# Fitting a minibinder to a Fibrobacter protein

A tryptophan at the start of a helix is the landmark of this site, which extends along that helix and across neighbouring strands bearing hydrophobic and positively charged side chains. The target is a Type I restriction enzyme R protein N-terminal domain-containing protein from Fibrobacter, and its partner is a 73-residue minibinder.

Target sequence: MTHDTLFDPIRKKEVPATPEEHVRQVTVRYLLDVVKVPEHLIAVEFPLSSIDVKTADRVDIMVHNFRAGAPLDKPWLLVECKAPGEYTWPVLQQQLNKYLQILTPNYVMLALGDCVRYFELDSVTHRFKKIECLPVFG

Starting binder: MKQREYSREELLAYIARVKRYMREEGVEMTLEEQALKAVDFMAEDLFDANFFAEPIVDAERYTREVLRLLREQ

Predicted starting complex, target first:
């Protein structure tokens, strides 16, 4: 194991610099600098046990909704991060379906290292539709 | 959870896509690897068609079915 680390500005600690961690940290910077998400609304490695005590699953990145009294299970954004070549689409589909049984995000982002996908919840159909980018937060 | 049903014609089209991928990328793949890649393309297309939550690809079933079709060639 190397001693290389990355500083996580959300969790305020050094974390191992794995390929997936690089993708996660690039994504955090994107959310802060481009999407303009307030830092306090970003959660990294968010435990779903905070919502459903029967699961030990963690979400890579979650952006909480900023409205007062917003339900914890209705975030603004759910992000899944993968290192390049360390995923298949069927496994991603299974993982996302599991999260979506608990969470109802306005947006979903797949940060896959070699590509990215964005989706928006369609309030009419209650399905996610592909979009080309996230809107600026707010 | 609803599953996407694929016709034989659709599966053959994904097999052809895998064969093209192998040629264009210069990669060799076993028949088992080709079946897995076909199913991977099928699932990716569902994400691109805005159906990633539903319908889903039954990956185990269609890996077996595509492999059977590959062996018939």
């Amino acid at each position: 194991m190397t001693h290389d680390t990355l500083f996580d500005p959300i969790r305020k600690k050094e974390v191992p610099a794995t390929p997936e961690e690089h993708v996660r940290q690039v994504t955090v910077r994107y959310l802060l600098d481009v999407v303009k998400v307030p830092e306090h609304l970003i959660a990294v490695e968010f435990p779903l046990s905070s919502i459903d005590v029967k699961t030990a699953d963690r979400v890579d990145i979650m952006v909480h909704n900023f409205r007062a009294g917003a339900p914890l299970d209705k975030p603004w954004l759910l992000v899944e991060c993968k290192a390049p070549g360390e995923y298949t689409w069927p496994v991603l589909q299974q993982q996302l379906n599991k999260y979506l049984q608990i969470l109802t995000p306005n947006y979903v982002m797949l940060a896959l290292g070699d590509c990215v996908r964005y989706f928006e919840l369609d309030s009419v159909t209650h399905r996610f539709k592909k979009i080309e980018c996230l809107p600026v937060f707010g | 959870m609803k599953q996407r049903e694929y016709s034989r014609e659709e599966l053959l089209a994904y097999i052809a896509r895998v064969k093209r991928y192998m040629r264009e990328e210069g990669v060799e793949m076993t028949l088992e690897e080709q079946a897995l890649k076909a199913v991977d393309f099928m699932a990716e297309d569902l994400f691109d068609a805005n159906f990633f939550a539903e319908p889903i690809v039954d990956a185990e079933r269609y890996t077996r079915e595509v492999l059977r079709l590959l062996r018939e060639q």

All structures here are predictions, and every effect on binding is computed from them rather than measured. Each round mutates the working design, meaning the best binder so far, and a mutation carries forward only where stated.

## Round 1

The binder's Met1 touches target Asn97, while Phe47, on its second helix, nestles among target Trp89, Leu92, Gln93, Leu96, Leu110 and Phe119. What is the likely effect of leucine in place of Met1 and glutamine in place of Phe47?

A large loss in predicted binding. No reliable bound arrangement emerges. Polar glutamine plausibly suits this greasy pocket poorly, though the two mutations cannot be separated.

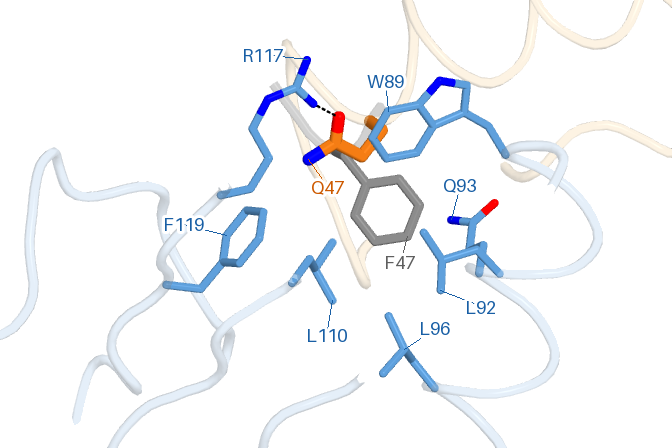
Glutamine (orange) in place of Phe47 (gray), with target residues including Trp89, Leu96 and Phe119 in blue. Each close-up shows one of several predicted models, with close polar atoms joined by dashes; some don't hold up in repeat predictions, and the text doesn't count them.

## Round 2

Leu46, on the binder's second helix, only grazes target Gln93. With methionine in place of Leu46, does binding match, exceed or fall short of the working design's?

It exceeds it in the prediction, and Met46 carries forward. Methionine also just grazes Gln93, but binder Ile56 now rests against target Asn97, so the benefit may be indirect.

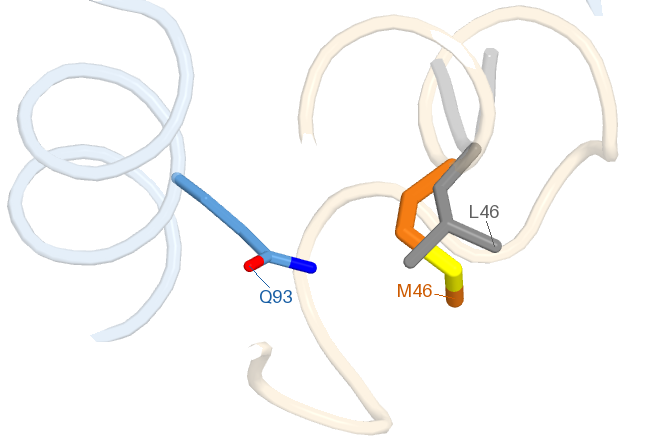
Methionine in place of Leu46, beside target Gln93.

## Round 3

Asp40, on the same binder helix, lies against target Trp89 and hydrogen-bonds to its backbone. Does phenylalanine in place of Asp40 gain or lose affinity?

It loses predicted affinity heavily, and the binder finds no convincing placement. Aspartate is well suited to accepting a hydrogen bond from an exposed backbone amide at the start of a helix. Phenylalanine cannot do this, which probably matters here.

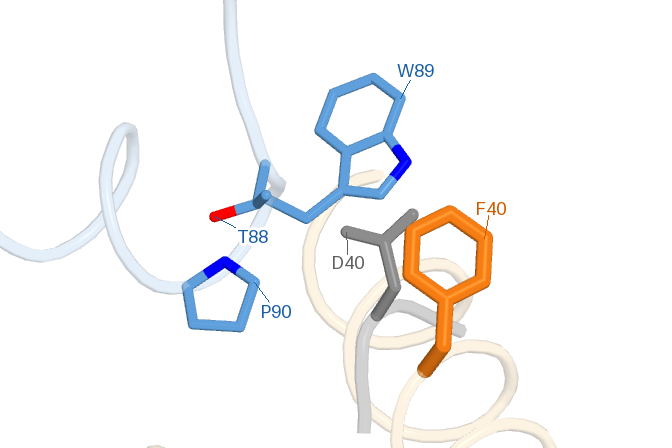
Phenylalanine in place of Asp40, near target Thr88, Trp89 and Pro90.

## Round 4

Binder Phe47 fills the hydrophobic pocket, while loop residue Asn50 touches target Phe128 and Lys129 and hydrogen-bonds to the Lys130 backbone. Is binding tighter or looser with leucine in place of Phe47 and glutamine in place of Asn50?

Much looser, as modelled. Leu47 reaches only Trp89 and Gln93, Gln50 keeps only Lys129, and binder Phe52 loses its backbone hydrogen bond to target Gln93. An underfilled pocket and the missing hydrogen bonds could each contribute.

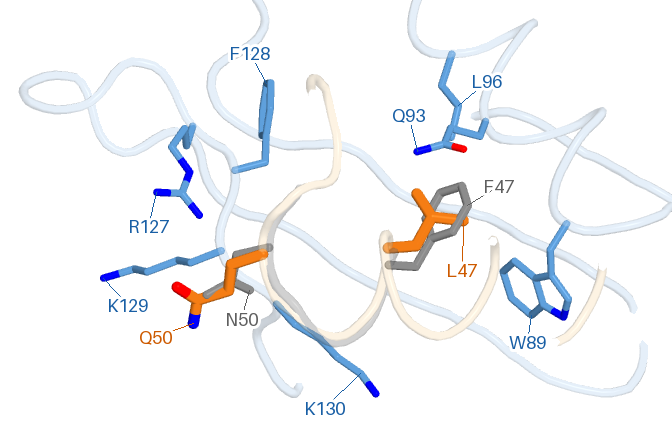
Leucine in place of Phe47 and glutamine in place of Asn50, near target Trp89, Gln93, Lys129 and Lys130.

## Round 5

Phe51, in the binder's loop, leans on target Arg127. What is the likely effect of isoleucine in place of Phe51?

A loss in computed binding. Ile51 merely brushes target Gln93 and Arg127, and binder Ile56 leaves target Asn97, although Asn50 gains contact with target Lys130. Isoleucine branches close to the backbone and may strain the loop, but the contacts do not settle the cause.

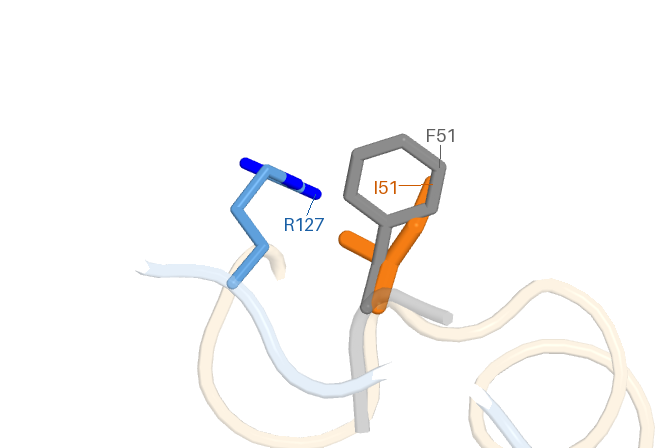
Isoleucine in place of Phe51, beside target Arg127.

## Round 6

Glu44, on the binder's second helix, touches target Trp89 and forms a salt bridge with Arg117. Does tyrosine in place of Glu44 retain the working design's binding, exceed it or fall short?

It is predicted to fall far short. Tyr44 still meets Trp89, but neither it nor binder Asp48 bridges to Arg117, while Asn50 gains contact with target Lys130. The bulky ring may disturb the neighbouring charge pair as well as removing glutamate's own.

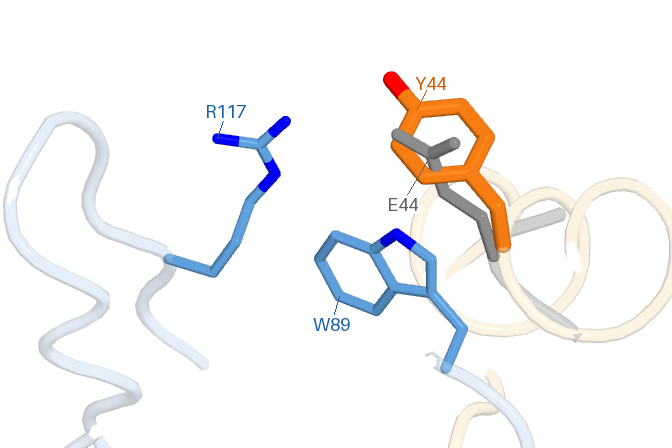
Tyrosine in place of Glu44, with target Trp89 and Arg117.

## Round 7

The binder's Phe51 rests against target Arg127. Does leucine in place of Phe51 gain or lose affinity?

Neither, as predicted affinity is about unchanged. Leu51 makes no lasting target contact. Binder Pro55 loses its backbone hydrogen bond to target Gln93, Ile56 leaves target Asn97, and Asn50 gains contact with target Lys130. Packing against Arg127 thus seems dispensable, suggesting that isoleucine's trouble lies in its shape.

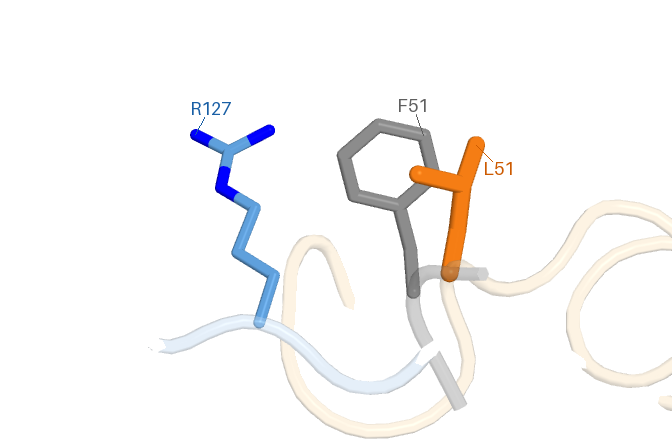
Leucine in place of Phe51, beside target Arg127.

## Round 8

Binder Met1 now only skims target Asn97, while Asp40 touches target Trp89 and bonds to its backbone. Would histidine in place of Met1 and valine in place of Asp40 make binding tighter or looser?

Far looser in the prediction, with no dependable complex. Valine's inability to accept the hydrogen bond is a likely cause, although the histidine may contribute.

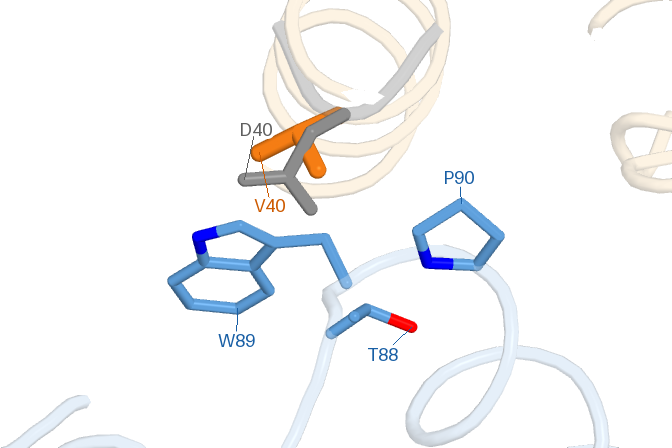
Valine in place of Asp40, near target Thr88, Trp89 and Pro90.

## Round 9

Binder Val39 lightly contacts target Pro90, next to Asp40's hold on target Trp89. What is the likely effect of phenylalanine in place of Val39 and asparagine in place of Asp40?

A large predicted loss, leaving the binder's position uncertain. Asparagine resembles aspartate but is neutral, so it may engage the start of the target helix more weakly. Crowding by Phe39 is also possible.

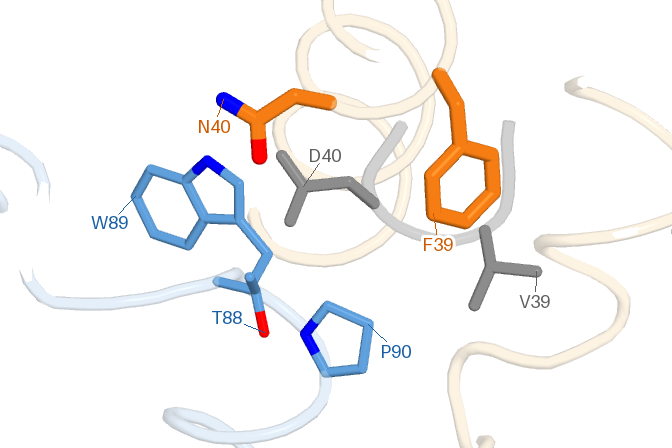
Asparagine in place of Asp40 and phenylalanine in place of Val39, near target Trp89 and Pro90.

## Round 10

Binder Asn50 lies along target Phe128 and Lys129, bonded to the Lys130 backbone. With tyrosine in place of Asn50, does binding match, exceed or fall short of the working design's?

Computed binding falls short. Tyr50 only brushes target Arg127 and Phe128, and the hydrogen bond is gone. The ring is probably too large to sit close against this strand.

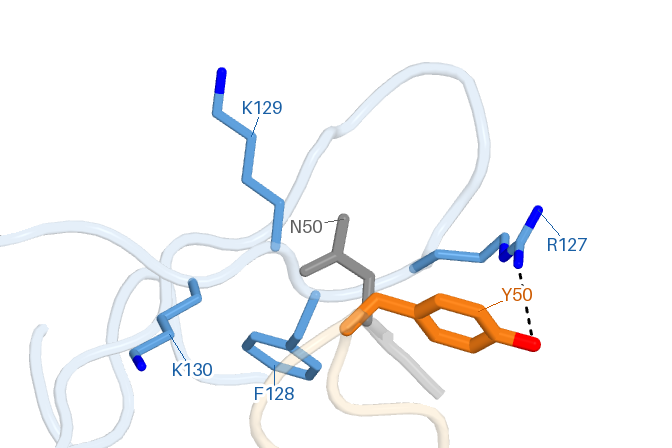
Tyrosine in place of Asn50, alongside target Arg127 through Lys130.

## Round 11

Binder Val39 grazes target Pro90, and Glu44 touches target Trp89 while pairing with Arg117. Is affinity gained or lost with alanine in place of Val39 and arginine in place of Glu44?

Neither, with expected affinity about the same. Ala39 still grazes Pro90, and Arg44 keeps the Trp89 contact without the salt bridge. Binder Phe51 gains a backbone-to-backbone hydrogen bond with target Phe128, which may compensate. Glu44's bridge appears expendable in this pairing, perhaps because flexible arginine, unlike tyrosine, leaves Asp48's bridge intact.

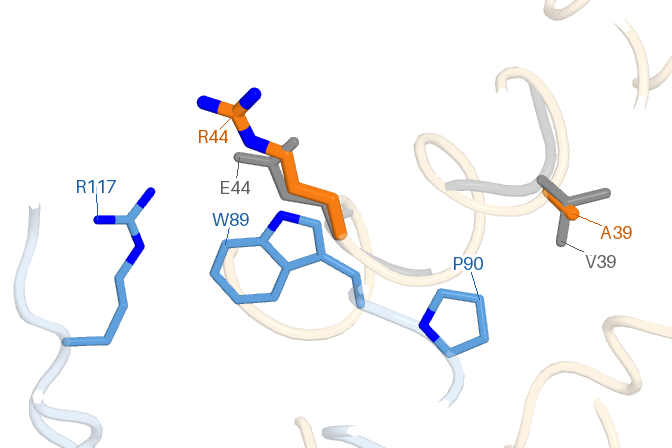
Arginine in place of Glu44 and alanine in place of Val39, with target Trp89, Pro90 and Arg117.

## Round 12

Ala43, on the binder's second helix, sits against target Trp89 and Pro90. Does valine in place of Ala43 make binding tighter or looser?

Tighter, as predicted, and Val43 joins the working design. It keeps both contacts and also reaches target Gln93, probably filling spare room. The gain comes despite binder Phe47 losing touch with target Leu92, and Phe52 and Ala53 losing their backbone hydrogen bonds to target Gln93 and Asn97, respectively.

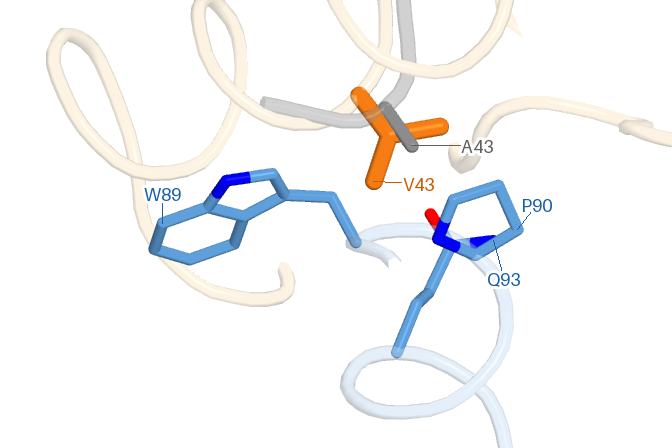
Valine in place of Ala43, with target Trp89, Pro90 and Gln93.

## Round 13

In the updated working design, Asn50 only skims target Phe128. What is the likely effect of serine in place of Asn50?

No real change in predicted binding, so Asn50 stays. Ser50 forms a backbone-to-backbone hydrogen bond with target Lys130. A small polar residue seems to fit here without offering a clear advantage alone.

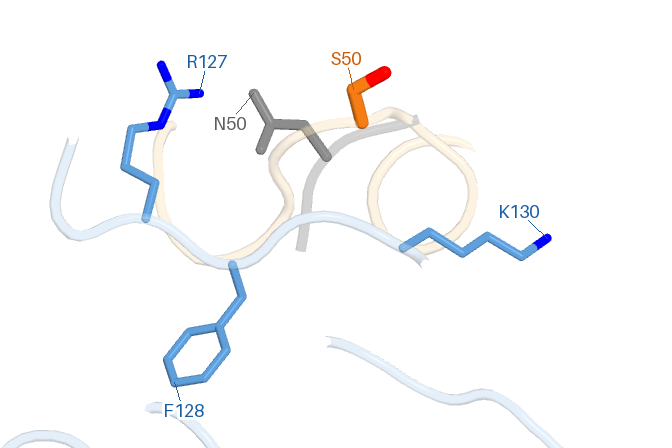
Serine in place of Asn50, near target Arg127, Phe128 and Lys130.

## Round 14

Binder Asn50 skims target Phe128, and Pro55, in the same loop, now has no consistent target contact. With serine in place of Asn50 and tyrosine in place of Pro55, does binding match, exceed or fall short of the working design's?

Modelled binding exceeds it, and both mutations carry forward. Ser50 touches target Lys129 and hydrogen-bonds to the Lys130 backbone, while Tyr55 only grazes target Gln93. Binder Glu54 gains packing and a salt bridge with target Arg127. Since serine alone changes little, replacing proline appears to matter, by itself or with serine, perhaps by freeing the loop to resettle.

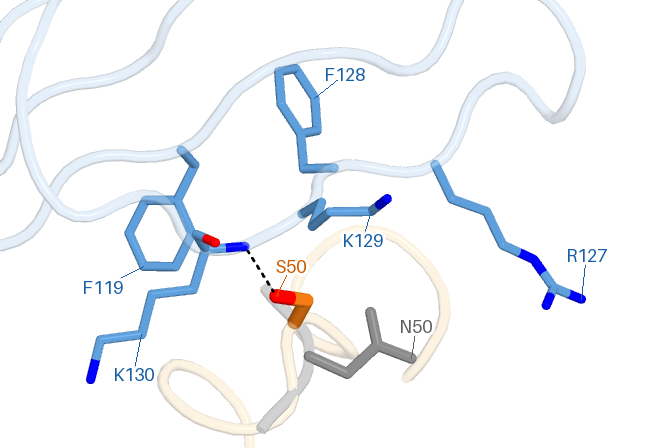
Serine in place of Asn50, with target Phe119 and Arg127 through Lys130.

## Round 15

Binder Asp40 still touches target Trp89 and bonds to its backbone. Does arginine in place of Asp40 gain or lose affinity?

It loses a great deal of predicted affinity. Arg40 lies against Trp89 without the backbone bond, and a new hydrogen bond from binder Glu44 to Trp89 does not rescue it. As with the other replacements here, the likely deficit is a short, negatively charged acceptor.

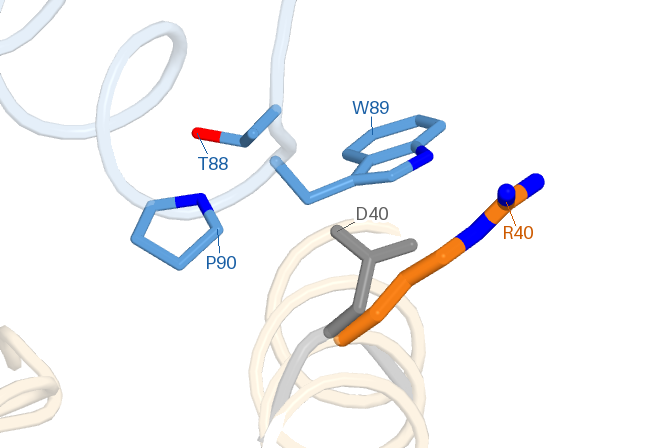
Arginine in place of Asp40, near target Thr88, Trp89 and Pro90.

## Round 16

Binder Glu44 engages target Trp89 and Arg117, while Ser50 holds target Lys129 and the Lys130 backbone. Is binding tighter or looser with tryptophan in place of Glu44 and aspartate in place of Ser50?

Much looser by prediction, with no trustworthy placement. A poorly accommodated ring at position 44 would echo round 6, but the aspartate may share responsibility.

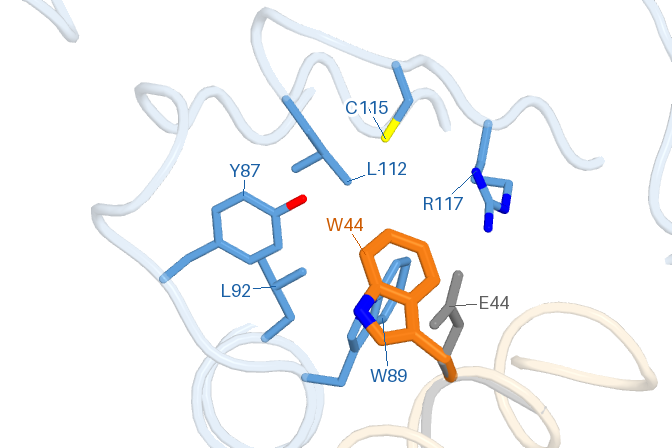
Tryptophan in place of Glu44, laid onto the earlier design's pose, near target Tyr87, Trp89 and Arg117.

## Round 17

Binder Ser50 sits against target Lys129, bonded to the Lys130 backbone. What is the likely effect of tyrosine in place of Ser50?

A loss in predicted binding. Tyr50 gives up both interactions and just brushes target Phe128. As in round 10, its bulk probably keeps the loop from the strand.

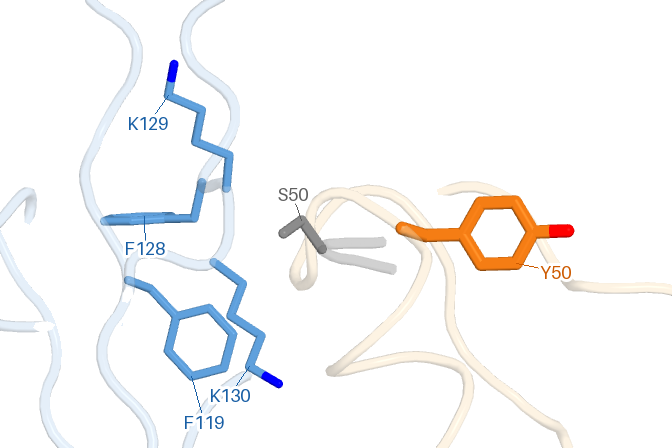
Tyrosine in place of Ser50, near target Phe119, Phe128, Lys129 and Lys130.

## What this target wants

The best design comes from round 14 and carries Met46, Val43, Ser50 and Tyr55. Its interface is confidently modelled, and its predicted binding is far better than the starting binder's.

Final binder: MKQREYSREELLAYIARVKRYMREEGVEMTLEEQALKAVDFMVEDMFDASFFAEYIVDAERYTREVLRLLREQ

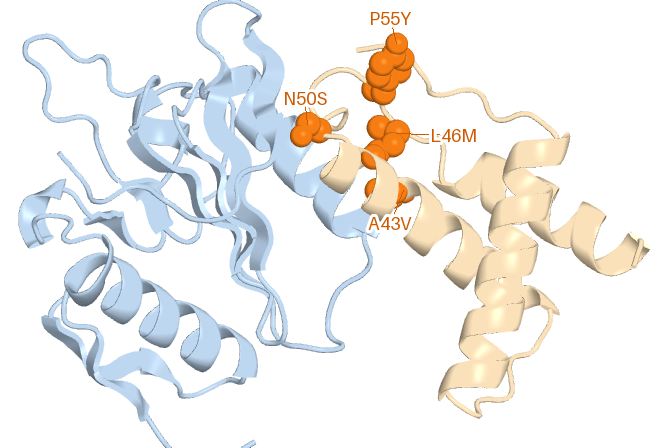
The final complex, with the target pale blue, the binder pale orange and side chains that differ from the start as orange spheres.

Along the binder's second helix, the predictions favor aspartate at 40 to bond with the target's Trp89 backbone, and compact, hydrophobic valine at 43 against Trp89, Pro90 and Gln93. Phenylalanine at 47 fills the hydrophobic pocket, though its replacements are tested only alongside other mutations. Acidic residues at 44 and 48 pair with target Arg117, and Asp48 also pairs with Lys130.

In the binder's loop, they favor a small polar residue at 50 that can reach the target's Lys130 backbone. Phe52 covers target Leu96, Leu100, Phe119 and Phe128, and Glu54 pairs with target Arg127, although neither is tested by mutation. Met46 and Tyr55 hardly meet the target and may help indirectly.

The predictions argue against replacing Asp40, putting aromatic rings at 44 or 50, using isoleucine at 51 and, less certainly, making position 47 smaller or polar.